# Side-chain preferences of a minibinder against TabA

The target was the toxin-antitoxin biofilm protein TabA from Verrucomicrobiota.

Target sequence: MAYAAEMLRPGSAAQSRIGLVGLGQTERIELAAGAFALDQAYEPKQRPDGFFESHRRYIDVQVIVAGEELMEVEDISRLTVALPYNPERDFIKYADTAVASVLRMRTGDVAIFYPEDGHMPSLYWRGSGLVRKTVVKVPVA

Starting binder sequence: MRSTFRVFVPARRADDARAERVVRYFLRLLPALDGDTVRLLRRRTLRSGGRPVSVLVFEAEER

A model of the two together, with the target as the first chain:
Amino acid sequence: MAYAAEMLRPGSAAQSRIGLVGLGQTERIELAAGAFALDQAYEPKQRPDGFFESHRRYIDVQVIVAGEELMEVEDISRLTVALPYNPERDFIKYADTAVASVLRMRTGDVAIFYPEDGHMPSLYWRGSGLVRKTVVKVPVA
Amino acid sequence: MRSTFRVFVPARRADDARAERVVRYFLRLLPALDGDTVRLLRRRTLRSGGRPVSVLVFEAEER
């Protein structure tokens, strides 16, 4: 059973744990081999409040546990850096672009973002406006 | 018993193999699925503005 399926199975420990995460909060869970998860609950943002970002040390595996959201993605070679790499936070911020691809993410869907993938997640799409998501950070090295 | 799930990943020439490696690694971190049984069932390409995005349907066996 994929982590997403475990998170969606009624009564599972994973589903119970993310169900207790408060709106606007993030819980960090340590996983094996230097990986970790960020269990999140939030109201998706409107696009003007979003920004493109990327990571160098980790691959993002973003799993929609409940709700729906939009994500935008573009190759960092086609993006302009706005804030340079921050090694403490492992992120780079990019200027907006009008030509990124749009992902319509539903409950149970997974997105993978490699270091070369500039992404703007957590955008409002439809529905109640509540999303529960886990972001599994997988070490590049 | 096998579970299936959709994975969205920006399209690249080797994206299927790289995505499969990440999925196997991710599943090995979780006890419920056997990451060594990961199999790609289907691939679709979405074109929505920027670079194309692959939609991959994987299956894996439960442990």

All structures and changes in binding described here were predicted by computation, and none was measured.

## The first strand and its surroundings

The first design combined Leu29Trp and Val53Phe. In the starting binder, Leu29 on the helix lay against target Ala32 and Ala35, and Val53 on the third strand met target Leu103. The pair was predicted to impair binding. Phe53 added target Val73 and Phe113, but the binder shifted and Trp29 only grazed target Ala5, Glu6 and Arg9. Tryptophan may have been too large for the leucine's site, although neither edit was tested alone. The starting binder remained the incumbent.

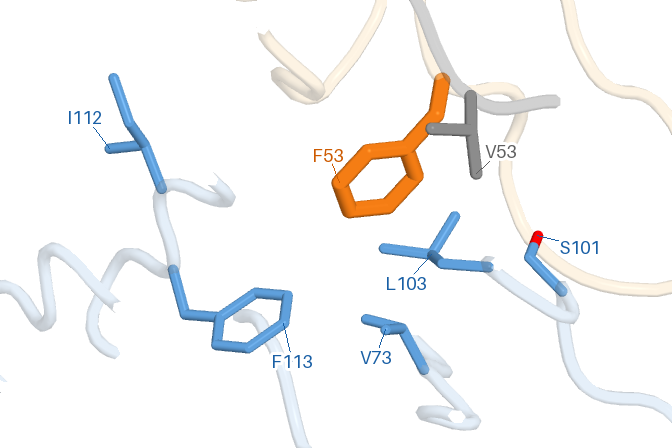
Val53Phe near target Val73, Leu103 and Phe113, with the old side chain in gray, the new one in orange and target residues in blue. Throughout, dashed lines are the polar contacts of just the one model drawn; the discussion ignores those that don't recur across predictions.

Val7Glu changed a first-strand residue that rested on target Val110 and Ile112. A large predicted loss followed, and the binder could no longer be placed reliably. The likely cause was the cost of burying a carboxylate against hydrophobic side chains.

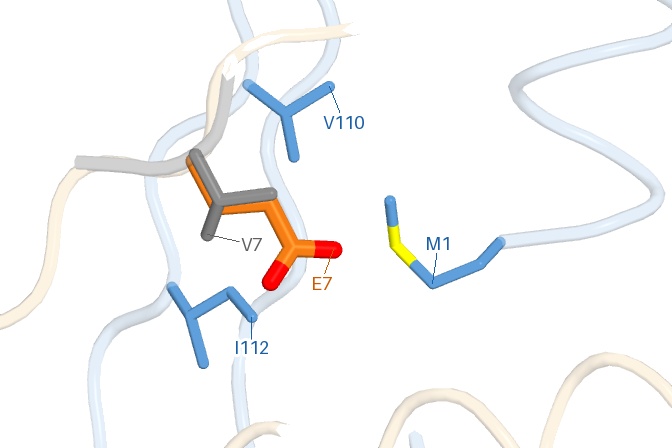
Val7Glu with target Met1, Val110 and Ile112.

The next design paired Phe8Met with Val22Met. Phe8, on the first strand, touched target Leu103, Met105, Asp109 and Ala111, while Val22, on the helix, touched target Ile59, Ile112 and Tyr114. Predicted binding was reduced. Met22 kept the valine's partners, whereas Met8 retained its backbone hydrogen bonds but lost target Leu103 and Ala111. This suggested, without isolating it, a role for the aromatic ring.

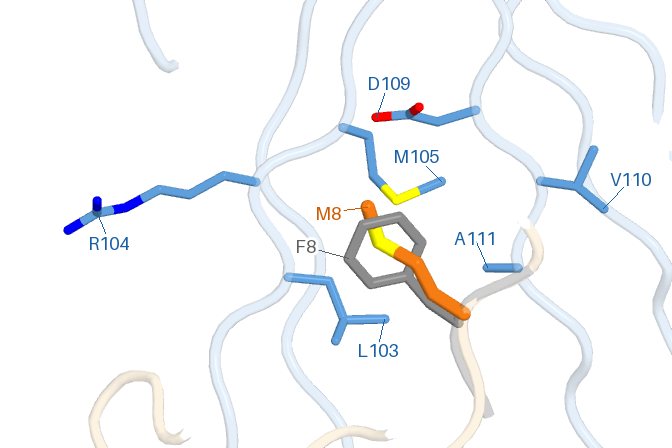
Phe8Met among target Leu103, Met105, Asp109 and Ala111.

Phe5Tyr added a hydroxyl to a first-strand residue with no persistent target contact. This design was predicted to bind more weakly. Tyr5 reached target Leu8, so the contacts offered no explanation for the loss.

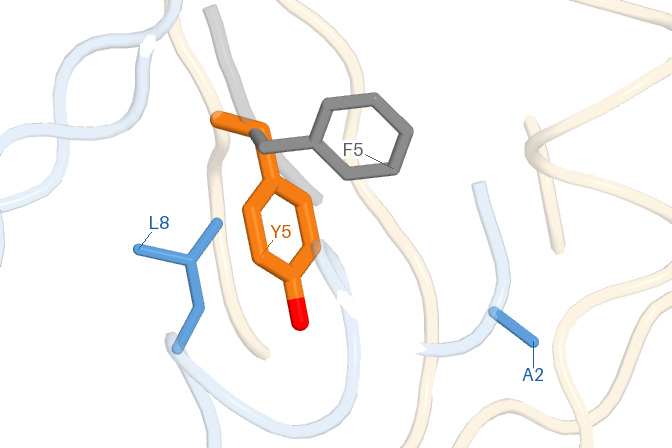
Phe5Tyr beside target Ala2 and Leu8.

Arg6Ile replaced a strand residue that formed a salt bridge with target Asp109, lay near the like charge of target Arg106 and shared a backbone hydrogen bond with target Val110. The edit was predicted to impair binding. Ile6 kept only the backbone bond, suggesting that the salt bridge had outweighed any repulsion.

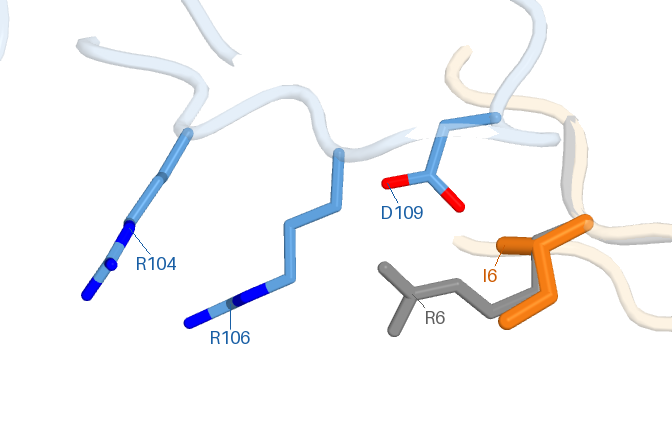
Arg6Ile with target Arg104, Arg106 and Asp109.

Arg6Trp altered the same position, together with Arg12Lys in the following loop, where the arginine had formed salt bridges with target Asp75, Glu116 and Asp117. The result was a predicted loss, leaving the starting binder as incumbent. Trp6, like isoleucine, lacked the bridge to target Asp109, and Lys12 reached only target Asp75. Poorer charge pairing was a plausible cause, despite new backbone hydrogen bonds from binder Ser48 and Gly50.

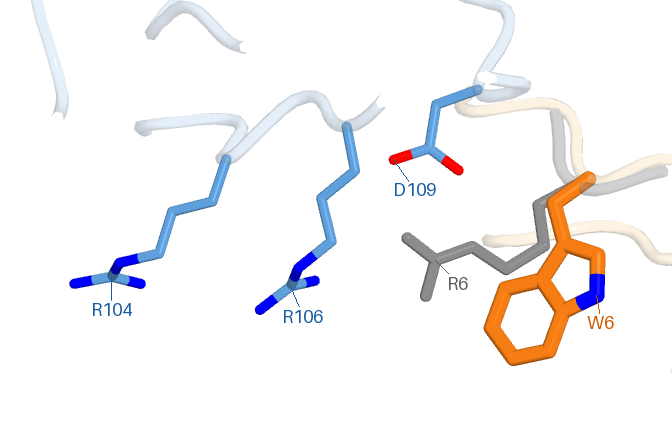
Arg6Trp with target Arg104, Arg106 and Asp109.

## The loops and the acidic patch

Arg18Leu and Arg51Glu were introduced together. Arg18, on the helix, touched target Tyr114 and paired with Glu116, while Arg51, in a loop, formed salt bridges with target Asp75 and Asp117. Predicted binding was essentially unchanged, and neither edit was kept. Leu18 still met target Tyr114, and Glu51 lay against target Val73 and Glu74, with backbone hydrogen bonds to Glu74 and Ser101, amid like charges. The lost bridges may have mattered little, or new contacts, including binder Arg13 against target Tyr114, may have compensated.

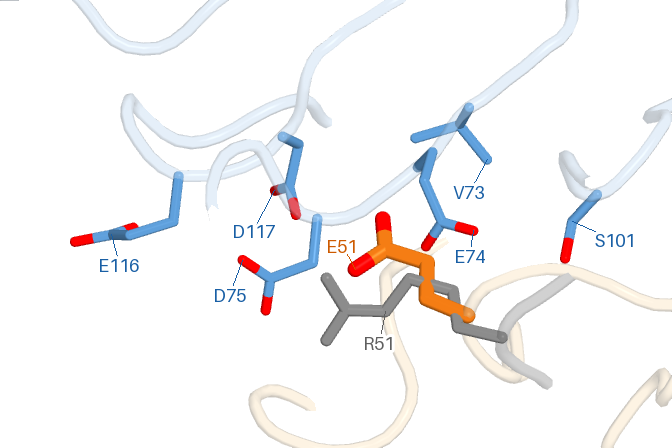
Arg51Glu near target Val73, Glu74, Asp75, Ser101 and Asp117.

Leu33Pro and Glu62Gly both fell in loops. Leu33 had touched target Ala2, and Glu62 had no lasting partner. Predicted binding stayed about the same, so the incumbent stood. Neither new residue held a contact, but the binder moved, bringing its Arg18 to target Asp117 and its Leu29 to target Met1 while separating its Val9 from target Ile112. These changes may have roughly cancelled.

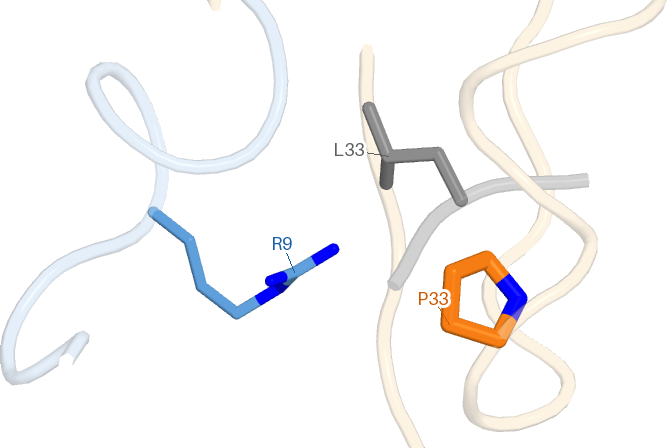
Leu33Pro near target Arg9, with the old binder superposed on the new pose.

Another pair of loop edits comprised Ala11Asn and Ser48Thr. Ala11 had no regular target contact, and Ser48 formed a hydrogen bond to the backbone of target Val102. The design was predicted to bind more tightly and became the incumbent. Thr48 preserved that bond and also nestled against target Val102, while Asn11 brushed target Asp75 and Asp117. Threonine's extra methyl group plausibly helped, but the gain could not be assigned to either edit.

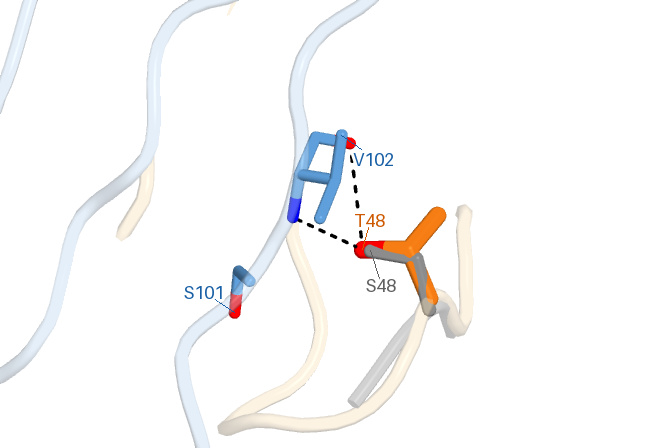
Ser48Thr beside target Ser101 and Val102.

On this background, Asn11Asp was combined with Leu30Val. Asn11 had lightly touched target Asp75 and Asp117, and Leu30, just beyond the helix, lay against target Ala2 and Tyr3. Predicted binding was greatly reduced, and both edits were dropped. Asp11 held no contact, Val30 met target Ala2 and Ala5, and binder Leu29 lost target Ala35. Repulsion from the acidic patch, disturbed packing at the helix end, or both could have been responsible.

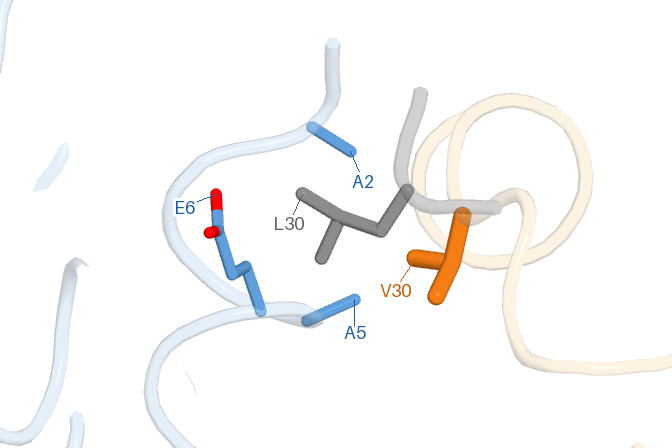
Leu30Val near target Ala2, Ala5 and Glu6, with the old binder superposed on the new pose.

## The helix and the loop beyond it

Tyr25Phe removed the hydroxyl from a helix residue that touched target Val138 in the incumbent. This single edit was predicted to improve binding and was carried forward. Phe25 lay among target Ala33, Ala35, Val138 and Pro139, a nonpolar surface that probably suited a plain ring better. Elsewhere, target Glu116 exchanged its salt bridge with binder Arg18 for a hydrogen bond with binder Asn11.

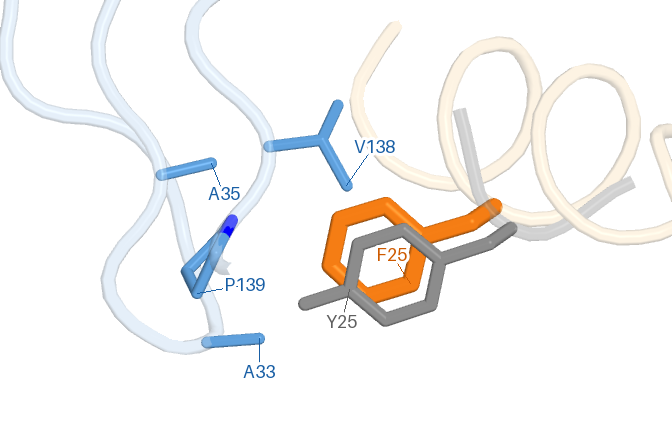
Tyr25Phe among target Ala33, Ala35, Val138 and Pro139.

Asp15Pro and Phe26Trp followed, both in the helix. Asp15 had no stable target partner, whereas Phe26 touched target Tyr3, Val61, Val63 and Val136. They brought a predicted gain, and both entered the incumbent. Trp26 kept the target valines, gave up Tyr3 and added Met7 and Val110, consistent with the larger ring filling a hydrophobic hollow more fully. Pro15 made no lasting contact but might have stiffened the beginning of the helix, so the credit remained unresolved.

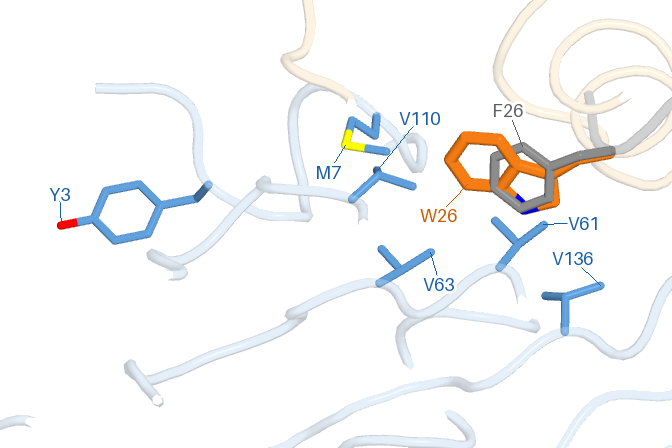
Phe26Trp among target Tyr3, Met7, Val61, Val63, Val110 and Val136.

Leu30Arg changed a loop residue that by then had no persistent target contact. Predicted binding was reduced, and the leucine stayed. Arg30 only skimmed target Met7, and distant contacts were both gained and lost, the losses including the bridge from binder Arg12 to target Asp75. The local contacts did not explain the outcome.

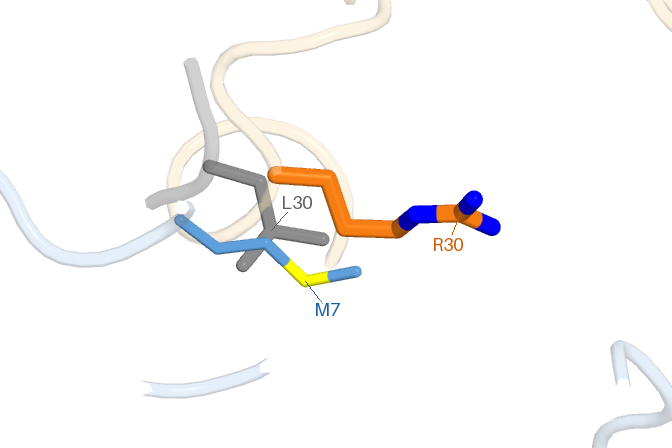
Leu30Arg near target Met7, with the old binder superposed on the new pose.

Leu30Arg was then paired with Ser3Glu on the first strand; neither original residue steadily touched the target. This design was predicted to bind far more weakly than the incumbent and was discarded. Glu3 found no partner, while Arg30 settled against target Ala2 and Ala5. Binder Val7, Phe25 and Trp26 lost target Val110, Pro139 and Val136, respectively, so a loosened hydrophobic centre may have accounted for the larger loss.

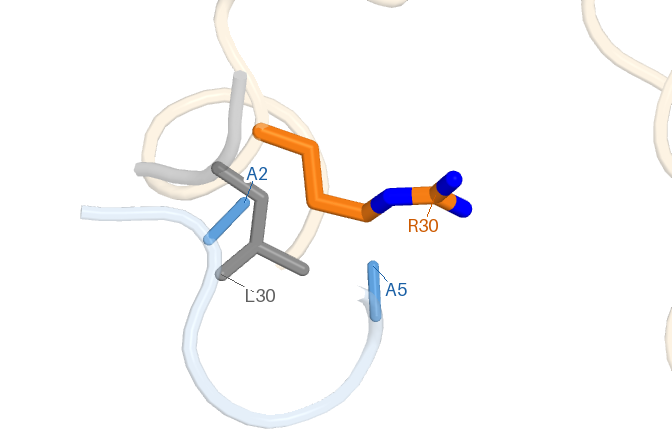
Leu30Arg near target Ala2 and Ala5, with the old binder superposed on the new pose.

Leu29Glu replaced a helix residue that rested on target Leu31 and Ala32. It was predicted to impair binding severely and was not retained. Glu29 made no sustained contact, and binder Phe25 lost target Ala33. A charged group was probably a poor substitute for leucine on this nonpolar surface.

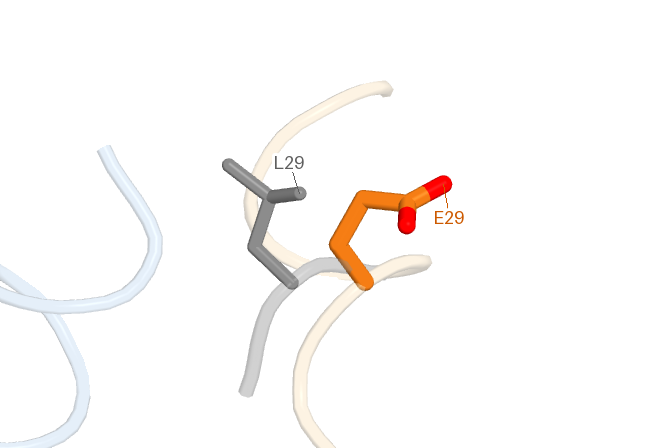
Leu29Glu, with the old binder superposed on the new pose and no target residue near enough to be drawn.

Leu29Glu was also combined with Leu46Ile, altering both the helix contact with target Leu31 and Ala32 and a second-strand residue that grazed target Val102. The predicted loss against the incumbent was large. Glu29 only brushed target Met1 and Ala2, Ile46 held no contact, and binder Ala19 lost its backbone hydrogen bond to target Tyr114. Given its effect alone, the glutamate was the likely cause.

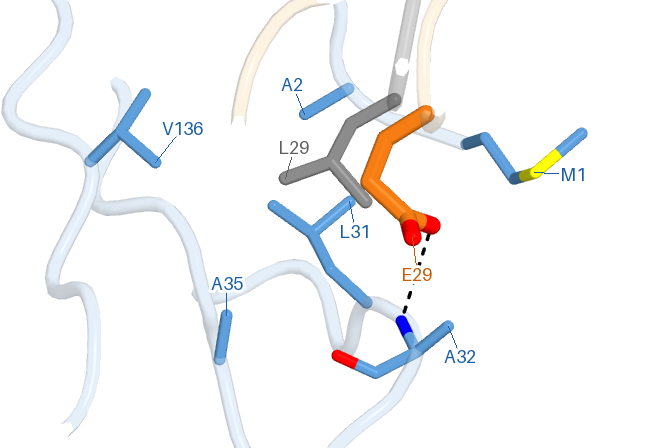
Leu29Glu with target Met1, Ala2, Leu31, Ala32 and Ala35.

## The interface as a whole

The best design carried Ala11Asn, Asp15Pro, Tyr25Phe, Phe26Trp and Ser48Thr, and was predicted to bind far more tightly than the starting binder, with a confidently modelled interface.

Final binder sequence: MRSTFRVFVPNRRAPDARAERVVRFWLRLLPALDGDTVRLLRRRTLRTGGRPVSVLVFEAEER

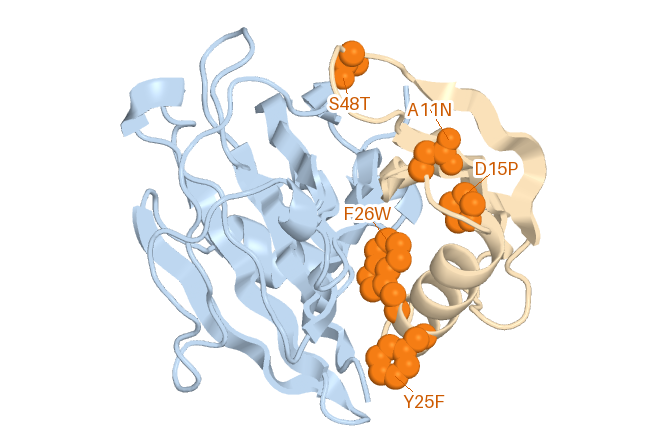
The final complex, with the target in pale blue, the binder in pale orange and side chains that differ from the start as orange spheres.

The predictions favoured a binder whose first strand paired with the backbone of target Val110 and Ile112. That strand was best served by arginine at position 6 facing target Asp109, a nonpolar valine at 7 and probably an aromatic ring at 8. Alongside it, the preferred helix presented a hydrophobic face of Val22, Phe25, Trp26 and Leu29, with single edits supporting the choices at 25 and 29. At the periphery, binder Arg12 met the acidic patch and binder Thr48 met target Val102, although these residues, like Asn11, Pro15 and Trp26, were assessed only in paired edits. Binder Arg18 and Arg51 tolerated joint replacement.

The predictions most clearly disfavoured negative charge at binder positions 7 and 29. They also argued against hydrophobic replacements for Arg6, tyrosine at 5 and arginine at 30, and, less certainly, against tryptophan at 29, aspartate at 11 and valine at 30.